# Reworking an antibody against a bacterial helix-turn-helix protein

The surface this antibody covers is mostly helical, with exposed arginines, a glutamine and several adjoining loops. It belongs to a bacterial helix-turn-helix domain protein, and the binder is an Fv made of VH and VL chains.

Target: MTAADDHLNALFKALGDSTRRRIIDELSRRSRQSLFEIHTRVLQEYGVDLTRQAFSRHLSALEAAGVLVVEWQGTTKLHSLNTKPLVELRSGWLSKFGENE

Starting design: VH: EVQLVQSGAEVKKPGASVKVSCKASGYAFTYLDSHWVRQAPGQGLEWIGGIYPYDGETKYRQKFQGRVTMTADTSTSTVYMELSSLRSEDTAVYYCARDDFGDSDDDIIAGMAVWGQGTLVTVSS VL: DVQVTQSPSSLSASVGDRVTITCRSSQSLVDSDGYNYLSWYLHKPGKAPQLLIYEASKRASGVPDRFSGSGSGTDFTLTISSLQPEDFATYYCMQMLYPVLTFGQGTKVEIK

Backbone model:
């Protein structure tokens, strides 16, 4: 198994959860969010009502998969979407499944 | 090394209110949920509610909604639970408890890892 | 709210016995990665409760290895492989997936 296969597997595993996809949708709309902001907005928008402990594990999984950019503003951890792995998936392995040139 | 120290025992009349404090020592107070759990004589453990000190978000068990208020003071690392309109059935030992980080600071242990010593609240006419 | 039901309500056993306690949740407690948000606690009169097992099967720090947890989804088990005199206590499971946290009703373990 190659390093490229390991990265692709990790990305697909991270995307294979509906809560994590809703987190991605929310971060595509607004960058630089705290866990509280994401948790609240995902609950409001999609009805995902989880404990902070369960929700935080999803953020950690996305970060480990390279799908988040994290920065600290004071003591607050801010999360933004890193689209690079998603763009690379679209333009890479997935690109060969289209009809057009 | 993390410790939770609660305020002392209270004796109250029916209809009064009680406010129990829980002071954390150690680190990470702001970013871990605090919970309140009670045990009445002859009964099991009962979760009352919890608070996230960072922003003050609370969740309460429905039977306590309207009678319980939880607050946090991050400057003193202290959480409070106030229960109003006390009844004799509210006689119990009240515990505060807190989450903890696991082996990695990436994850929070899904369990109440650290407990206060308990505060006896007696409601008698 | 998620209902969490323990069985049995009490039991008597001798030192050295294998003891099992079950916990059943009205809703699944497992996430898509296989993590289960169920924990087990020990509570003795006059003392604060003590976390024994978190995430269904992980022992908390300092908990003897005779305590083990198993199960996934809706059905969970706490096992004490060889009961010791200090294990006389009431045991509780608790779910922590959904925000209104719920304890089981407790299982009192009596020695002899």
């Amino acid at each position: 198994m190659t390093a490229a296969d390991d990265h692709l597997n990790a990305l697909f595993k991270a995307l294979g959860d509906s809560t994590r996809r809703r987190i991605i949708d929310e971060l595509s709309r607004r960058s630089r969010q705290s866990l509280f902001e994401i948790h609240t907005r995902v609950l409001q928008e999609y009805g995902v009502d989880l404990t902070r402990q369960a929700f935080s594990r999803h953020l950690s999984a996305l970060e480990a998969a390279g799908v988040l950019v994290v920065e600290w503003q004071g003591t607050t951890k801010l999360h933004s979407l890193n689209t690079k792995p998603l763009v690379e998936l679209r333009s890479g392995w997935l690109s060969k499944f289209g009809e057009n040139e | 090394e993390v410790q939770l120290v609660q305020s002392g025992a209270e004796v109250k009349k029916p209809g009064a209110s009680v406010k129990v404090s829980c002071k954390a020592s150690g680190y990470a107070f702001t970013y871990l949920d605090s919970h309140w759990v009670r045990q009445a004589p002859g009964q099991g453990l009962e979760w009352i509610g919890g608070i996230y000190p960072y922003d003050g978000e609370t969740k309460y068990r429905q039977k306590f909604q309207g009678r319980v208020t939880m607050t946090a003071d991050t400057s003193t690392s202290t959480v409070y639970m106030e229960l109003s309109s006390l009844r004799s059935e509210d006689t119990a030992v009240y515990y505060c408890a807190r989450d903890d980080f696991g082996d990695s600071d990436d994850d929070i242990i899904a369990g109440m890892a650290v407990w206060g010593q308990g505060t006896l609240v007696t409601v008698s006419s | 709210d998620v209902q969490v039901t323990q069985s049995p309500s009490s039991l008597s056993a001798s030192v050295g016995d294998r003891v099992t306690i079950t916990c059943r949740s009205s809703q699944s407690l497992v996430d898509s990665d296989g993590y289960n948000y169920l924990s087990w606690y020990l509570h003795k009169p006059g003392k604060a409760p003590q976390l024994l097992i978190y995430e269904a099967s992980k022992r908390a720090s300092g908990v003897p290895d005779r305590f083990s947890g198993s199960g996934s989804g809706t059905d969970f088990t706490l096992t004490i492989s060889s009961l010791q005199p200090e294990d006389f206590a009431t045991y509780y499971c608790m779910q922590m997936l959904y925000p209104v946290l719920t304890f089981g009703q407790g299982t009192k373990v009596e020695i002899k």

Every structure here is predicted, and every binding verdict is computed from those structures rather than measured. Numbering runs sequentially along each chain, and binder residues carry a VH or VL prefix. Each mutant is compared with the reference, the best design so far.

1. VH Glu57 forms a salt bridge with target Arg52, and VL Tyr35 rests against target Arg57. True or false: VH E57D + VL Y35F would outperform the reference? False, the two are predicted to tie, so neither substitution is kept. Both contacts survive, and VH Asp106 gains a salt bridge to target Lys77. A shorter acid and a ring without its hydroxyl seem to do the same jobs.

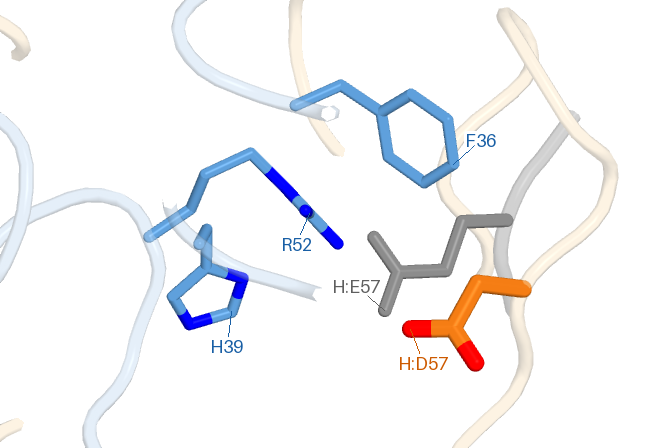
VH E57D, with the old side chain in gray, the new one in orange, and target Phe36, His39 and Arg52 in blue. These views use one predicted model apiece and draw its polar contacts as dashes; the text counts only contacts that most of the models share.

2. VL Ser32 hydrogen-bonds to target Asp17, while VL Leu101 grazes target Thr51. Is binding enhanced by VL S32Y+L101H? No, predicted binding is greatly diminished. The mutant cannot be placed reliably on the target, so no contacts explain the loss, though a bulky ring may not fit where serine sits.

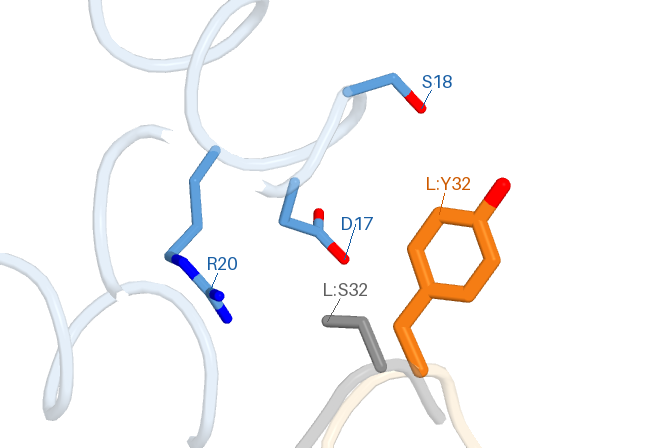
VL S32Y near target Asp17, Ser18 and Arg20.

3. VL Asp33 pairs with target Arg20, and VL Pro99 lies against target Asp49 and Leu50. Does VL D33E+P99A make a better binder? No, it is predicted to make a worse one. The glutamate keeps the salt bridge and reaches target Ala61, but the alanine only skims the target loop. Despite new contacts elsewhere, VH Asp33 loses its hydrogen bond to target Gln53. Looser loop packing may be part of the cost.

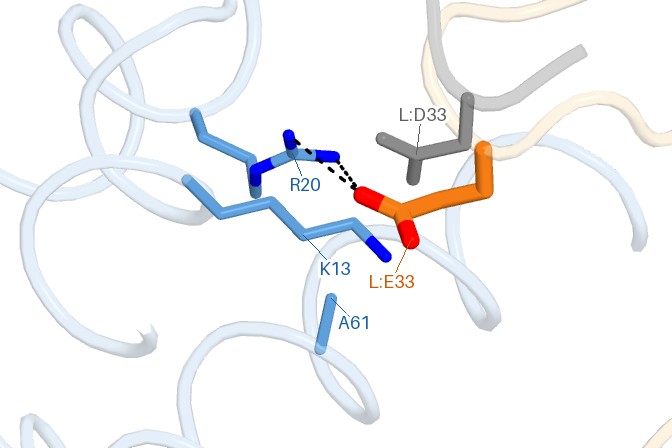
VL D33E with target Lys13, Arg20 and Ala61.

4. VH Asp33 engages target Arg52 and Gln53, while VL Ser32 and VL Tyr35 meet target Asp17 and Arg57, respectively. True or false: VH D33E + VL S32Q+Y35Q would beat the reference? False, it is expected to underperform. The Arg52 salt bridge holds, but the hydrogen bonds to Gln53 and Asp17 disappear, and VL Gln35 hardly reaches Arg57. These losses probably outweigh the contacts gained elsewhere.

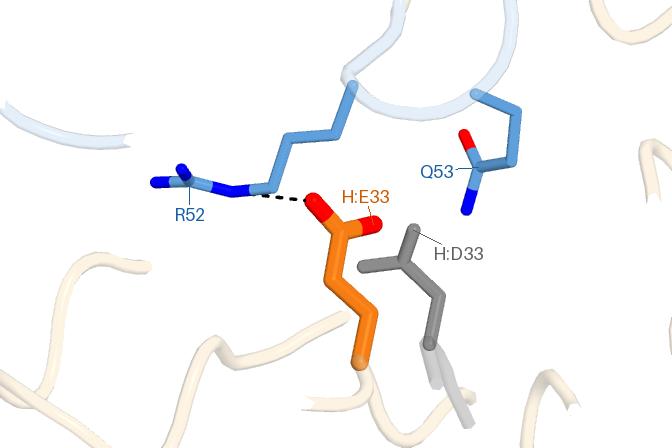
VH D33E beside target Arg52 and Gln53.

5. The backbone of VH Asp106 hydrogen-bonds to target Ser60, VL Ser32 bonds to target Asp17, and VL Tyr98 brushes the target loop from Asp49 to Thr51. Is binding enhanced by VH D106T + VL S32T+Y98N? No, computed binding is diminished. No dependable arrangement of the complex emerges, leaving the cause open.

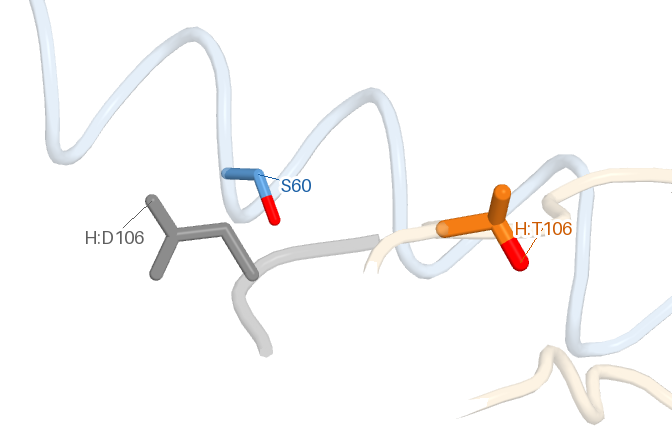
VH D106T near target Ser60, with the mutant laid onto the reference pose.

6. VH Asp107 forms a salt bridge with target Arg57, VL Tyr37 presses against target Ala54 and Arg57, and VL Tyr98 lightly touches the target loop. Does VH D107Q + VL Y37L+Y98L improve the binder? No, the prediction is far worse, and the mutant's placement is uncertain. Removing both a charge and a ring from around Arg57 is a plausible cause, but no substitution is tested alone.

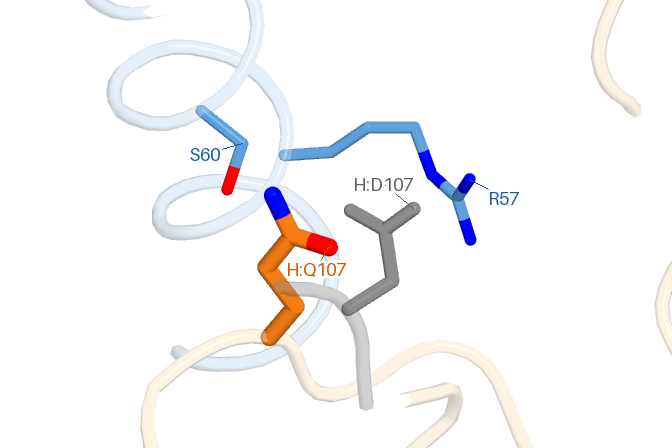
VH D107Q near target Arg57 and Ser60, overlaid on the reference pose.

7. VH Tyr31 touches and hydrogen-bonds to target Thr75, and VH Ile108, in CDR-H3, leans on target Gln53. True or false: VH Y31D+I108D would outperform the reference? True, it is predicted to, and it becomes the new reference. VH Asp108 stays against Gln53 and adds a backbone hydrogen bond to target Arg57. VH Asp31 has no stable contact, and VH Asp107 loses its salt bridge. The contacts alone hardly explain the gain, but extra negative charge may suit this arginine-rich surface.

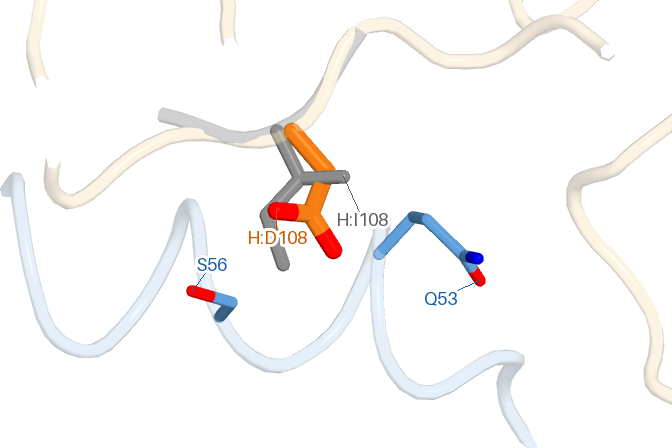
VH I108D with target Gln53 and Ser56.

8. VH Asp99 hydrogen-bonds to target Gln53, VH Asp107 now bonds to target Ser60, and VL Asp33 pairs with target Arg20. Is binding enhanced by VH D99Q+D107A + VL D33Q? No, modelled binding falls sharply. VH Gln99 preserves its hydrogen bond, but the Ser60 bond and Arg20 salt bridge vanish. Although VH Asp108 picks up a salt bridge to target Arg57, removing three acids probably weakens the overall charge match.

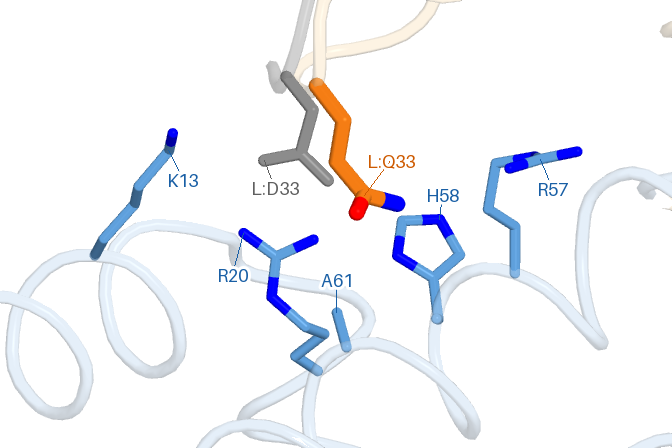
VL D33Q among target Lys13, Arg20, Arg57, His58 and Ala61.

9. VH Asp99 bonds to target Gln53, and VL Pro99, in CDR-L3, sits against target Asp49 and Leu50. Does VH D99I + VL P99T make a better binder? Yes, by prediction it does, and both substitutions carry forward. The isoleucine nestles against Gln53, while the threonine hydrogen-bonds to Asp49, including backbone to backbone, and to the Leu50 backbone. Proline lacks both a backbone NH and a hydroxyl, so supplying them likely helps.

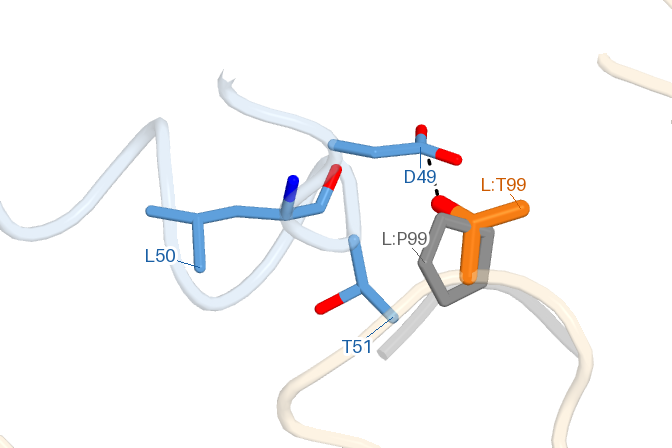
VL P99T alongside target Asp49, Leu50 and Thr51.

10. VH Ile99 contacts target Gln53, whereas VH Gly111 has no lasting target contact. True or false: VH I99D+G111P would beat the reference? False, they are computed to be about level, and the reference stays. The restored aspartate finds no steady partner, and the proline just grazes Gln53. Elsewhere, hydrogen bonds to target Gln53 and Thr76 are lost, perhaps offset by VH Ile109 settling against Gln53.

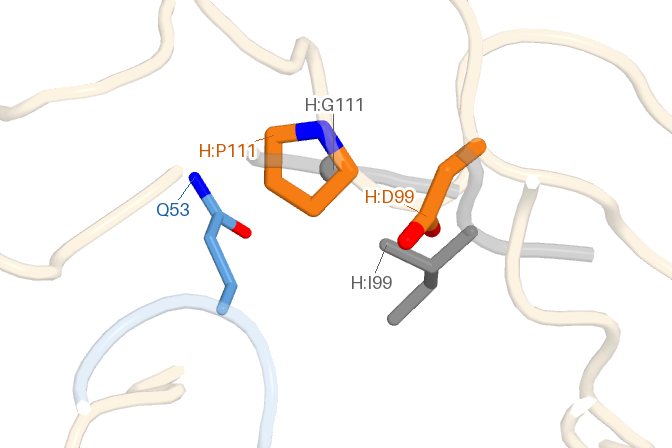
VH I99D+G111P around target Gln53.

11. VH Ile99 rests on target Gln53, and VH Asp105 makes no consistent contact. Is binding enhanced by VH I99R+D105F? No, it is predicted to be diminished. The arginine hydrogen-bonds to Gln53, and the phenylalanine stays unengaged. VH Asp55 gains a salt bridge to target Arg52, but VH Asp33 loses both Arg52 and Gln53, and VH Tyr54 releases target Thr76. An added positive charge may disturb this acidic network.

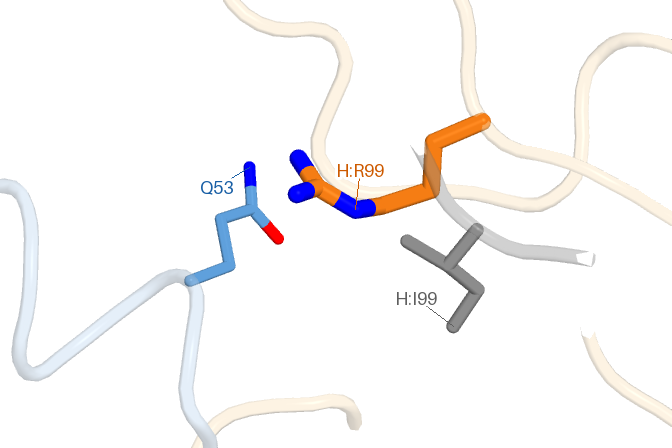
VH I99R next to target Gln53.

12. VH Ile99 touches target Gln53, VL Tyr35 lies against target Arg57, and VL Thr99 bonds to target Asp49 and Leu50. Does VH I99V + VL Y35D+T99S make a better binder? Yes, the prediction improves, and this becomes the reference. VL Asp35 forms a salt bridge with Arg57, and VL Ser99 retains the Asp49 bonds. The smaller valine scarcely meets Gln53, possibly making room for VH Asp108, which now bonds to Gln53 and pairs with target Arg52. Better charge pairing is a likely reason, though the substitutions cannot be separated.

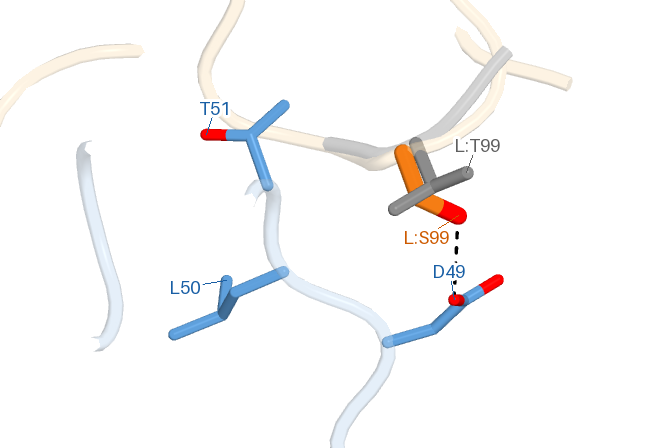
VL T99S with target Asp49, Leu50 and Thr51.

13. VH Glu57 now rests against target Phe36, and VL Tyr98 against target Leu50. True or false: VH E57V + VL Y98N would outperform the reference? False, it is expected to fall far short. The valine has no stable contact, and the asparagine only skims the loop. The antibody shifts, and VH Asp108 loses its hold on target Arg52 and Gln53. One or both of the old side chains may brace the binding orientation.

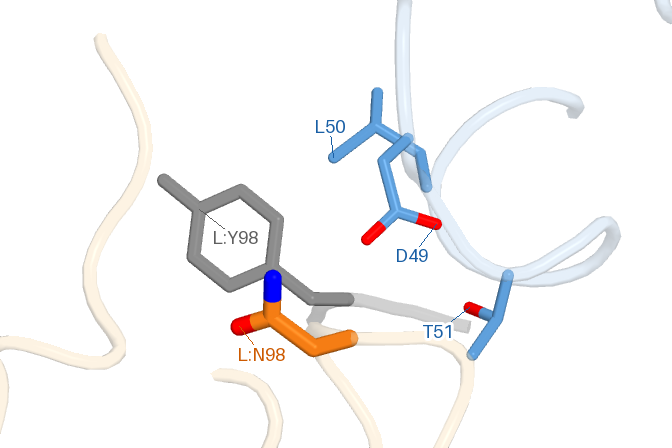
VL Y98N near target Asp49, Leu50 and Thr51.

14. VH Asp55 contacts target Phe36, and VL Leu101 sits at the edge of target Thr51. Is binding enhanced by VH D55V + VL L101N? No, computed binding is diminished. Both replacements keep similar contacts. VL Met96 loses its packing against target Gln53, while VL Ser99 gains a bond to the target Leu50 backbone. These small changes do not clearly explain the decline.

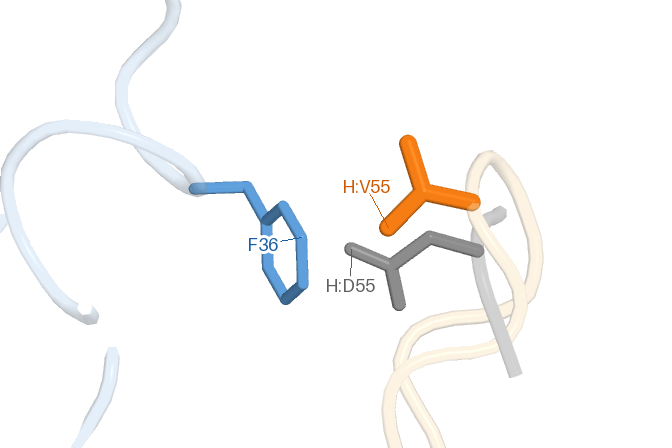
VH D55V beside target Phe36.

15. VH Asp33 holds target Arg52 and Gln53, VH Tyr54 bonds to target Thr76, and VH Asp55 touches target Phe36. Does VH D33E+Y54Q+D55W make a better binder? No, it is predicted to be about the same, and it is not kept. The glutamate retains both partners and the tryptophan lies against Phe36, but the Thr76 bond goes and VH Asp108 lets go of Gln53. Aromatic packing may compensate for those losses.

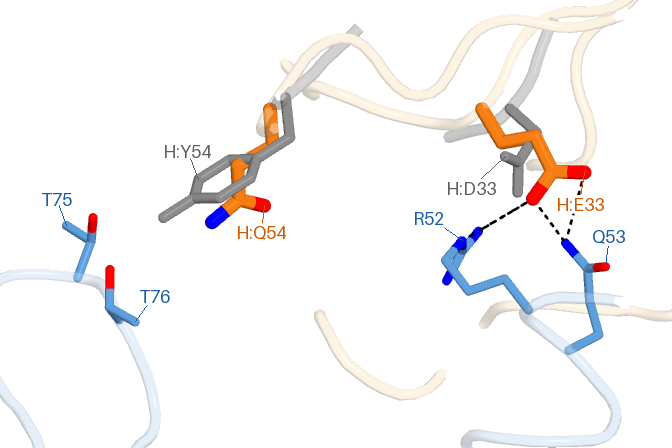
VH D33E+Y54Q with target Arg52, Gln53, Thr75 and Thr76.

The best design overall is mutant 12, which is predicted to bind far better than the start. It carries VH Y31D+D99V+I108D and VL Y35D+P99S.

Final design: VH: EVQLVQSGAEVKKPGASVKVSCKASGYAFTDLDSHWVRQAPGQGLEWIGGIYPYDGETKYRQKFQGRVTMTADTSTSTVYMELSSLRSEDTAVYYCARVDFGDSDDDDIAGMAVWGQGTLVTVSS VL: DVQVTQSPSSLSASVGDRVTITCRSSQSLVDSDGDNYLSWYLHKPGKAPQLLIYEASKRASGVPDRFSGSGSGTDFTLTISSLQPEDFATYYCMQMLYSVLTFGQGTKVEIK

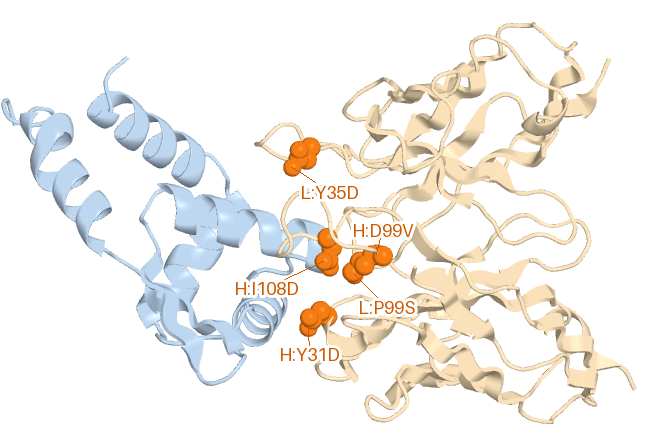
The final complex, with the target in pale blue, the binder in pale orange and the side chains that differ from the start as orange spheres.

Against this target, the predictions favor acids facing the arginines. VH Asp33 and VH Asp108 pair with target Arg52 and hydrogen-bond to target Gln53. VL Asp33 meets target Arg20, while VL Asp35 and VL Glu55 meet target Arg57, with the ring of VL Tyr37 alongside.

Along the target loop from Asp49 to Thr51, they favor backbone hydrogen bonds from CDR-L3, with serine or threonine at VL position 99 and tyrosine at VL position 98. The best designs also keep a small serine at VL position 32, facing target Asp17, and have valine or isoleucine at VH position 99, although aspartate there ties in one combination.

The changes to avoid are stripping acids from the interface, putting arginine at VH position 99, enlarging VL Ser32, and replacing VL Tyr37, VL Tyr98 or VL Leu101. Each appears only in mutants predicted to bind worse, but always with other substitutions, so its individual cost remains an inference.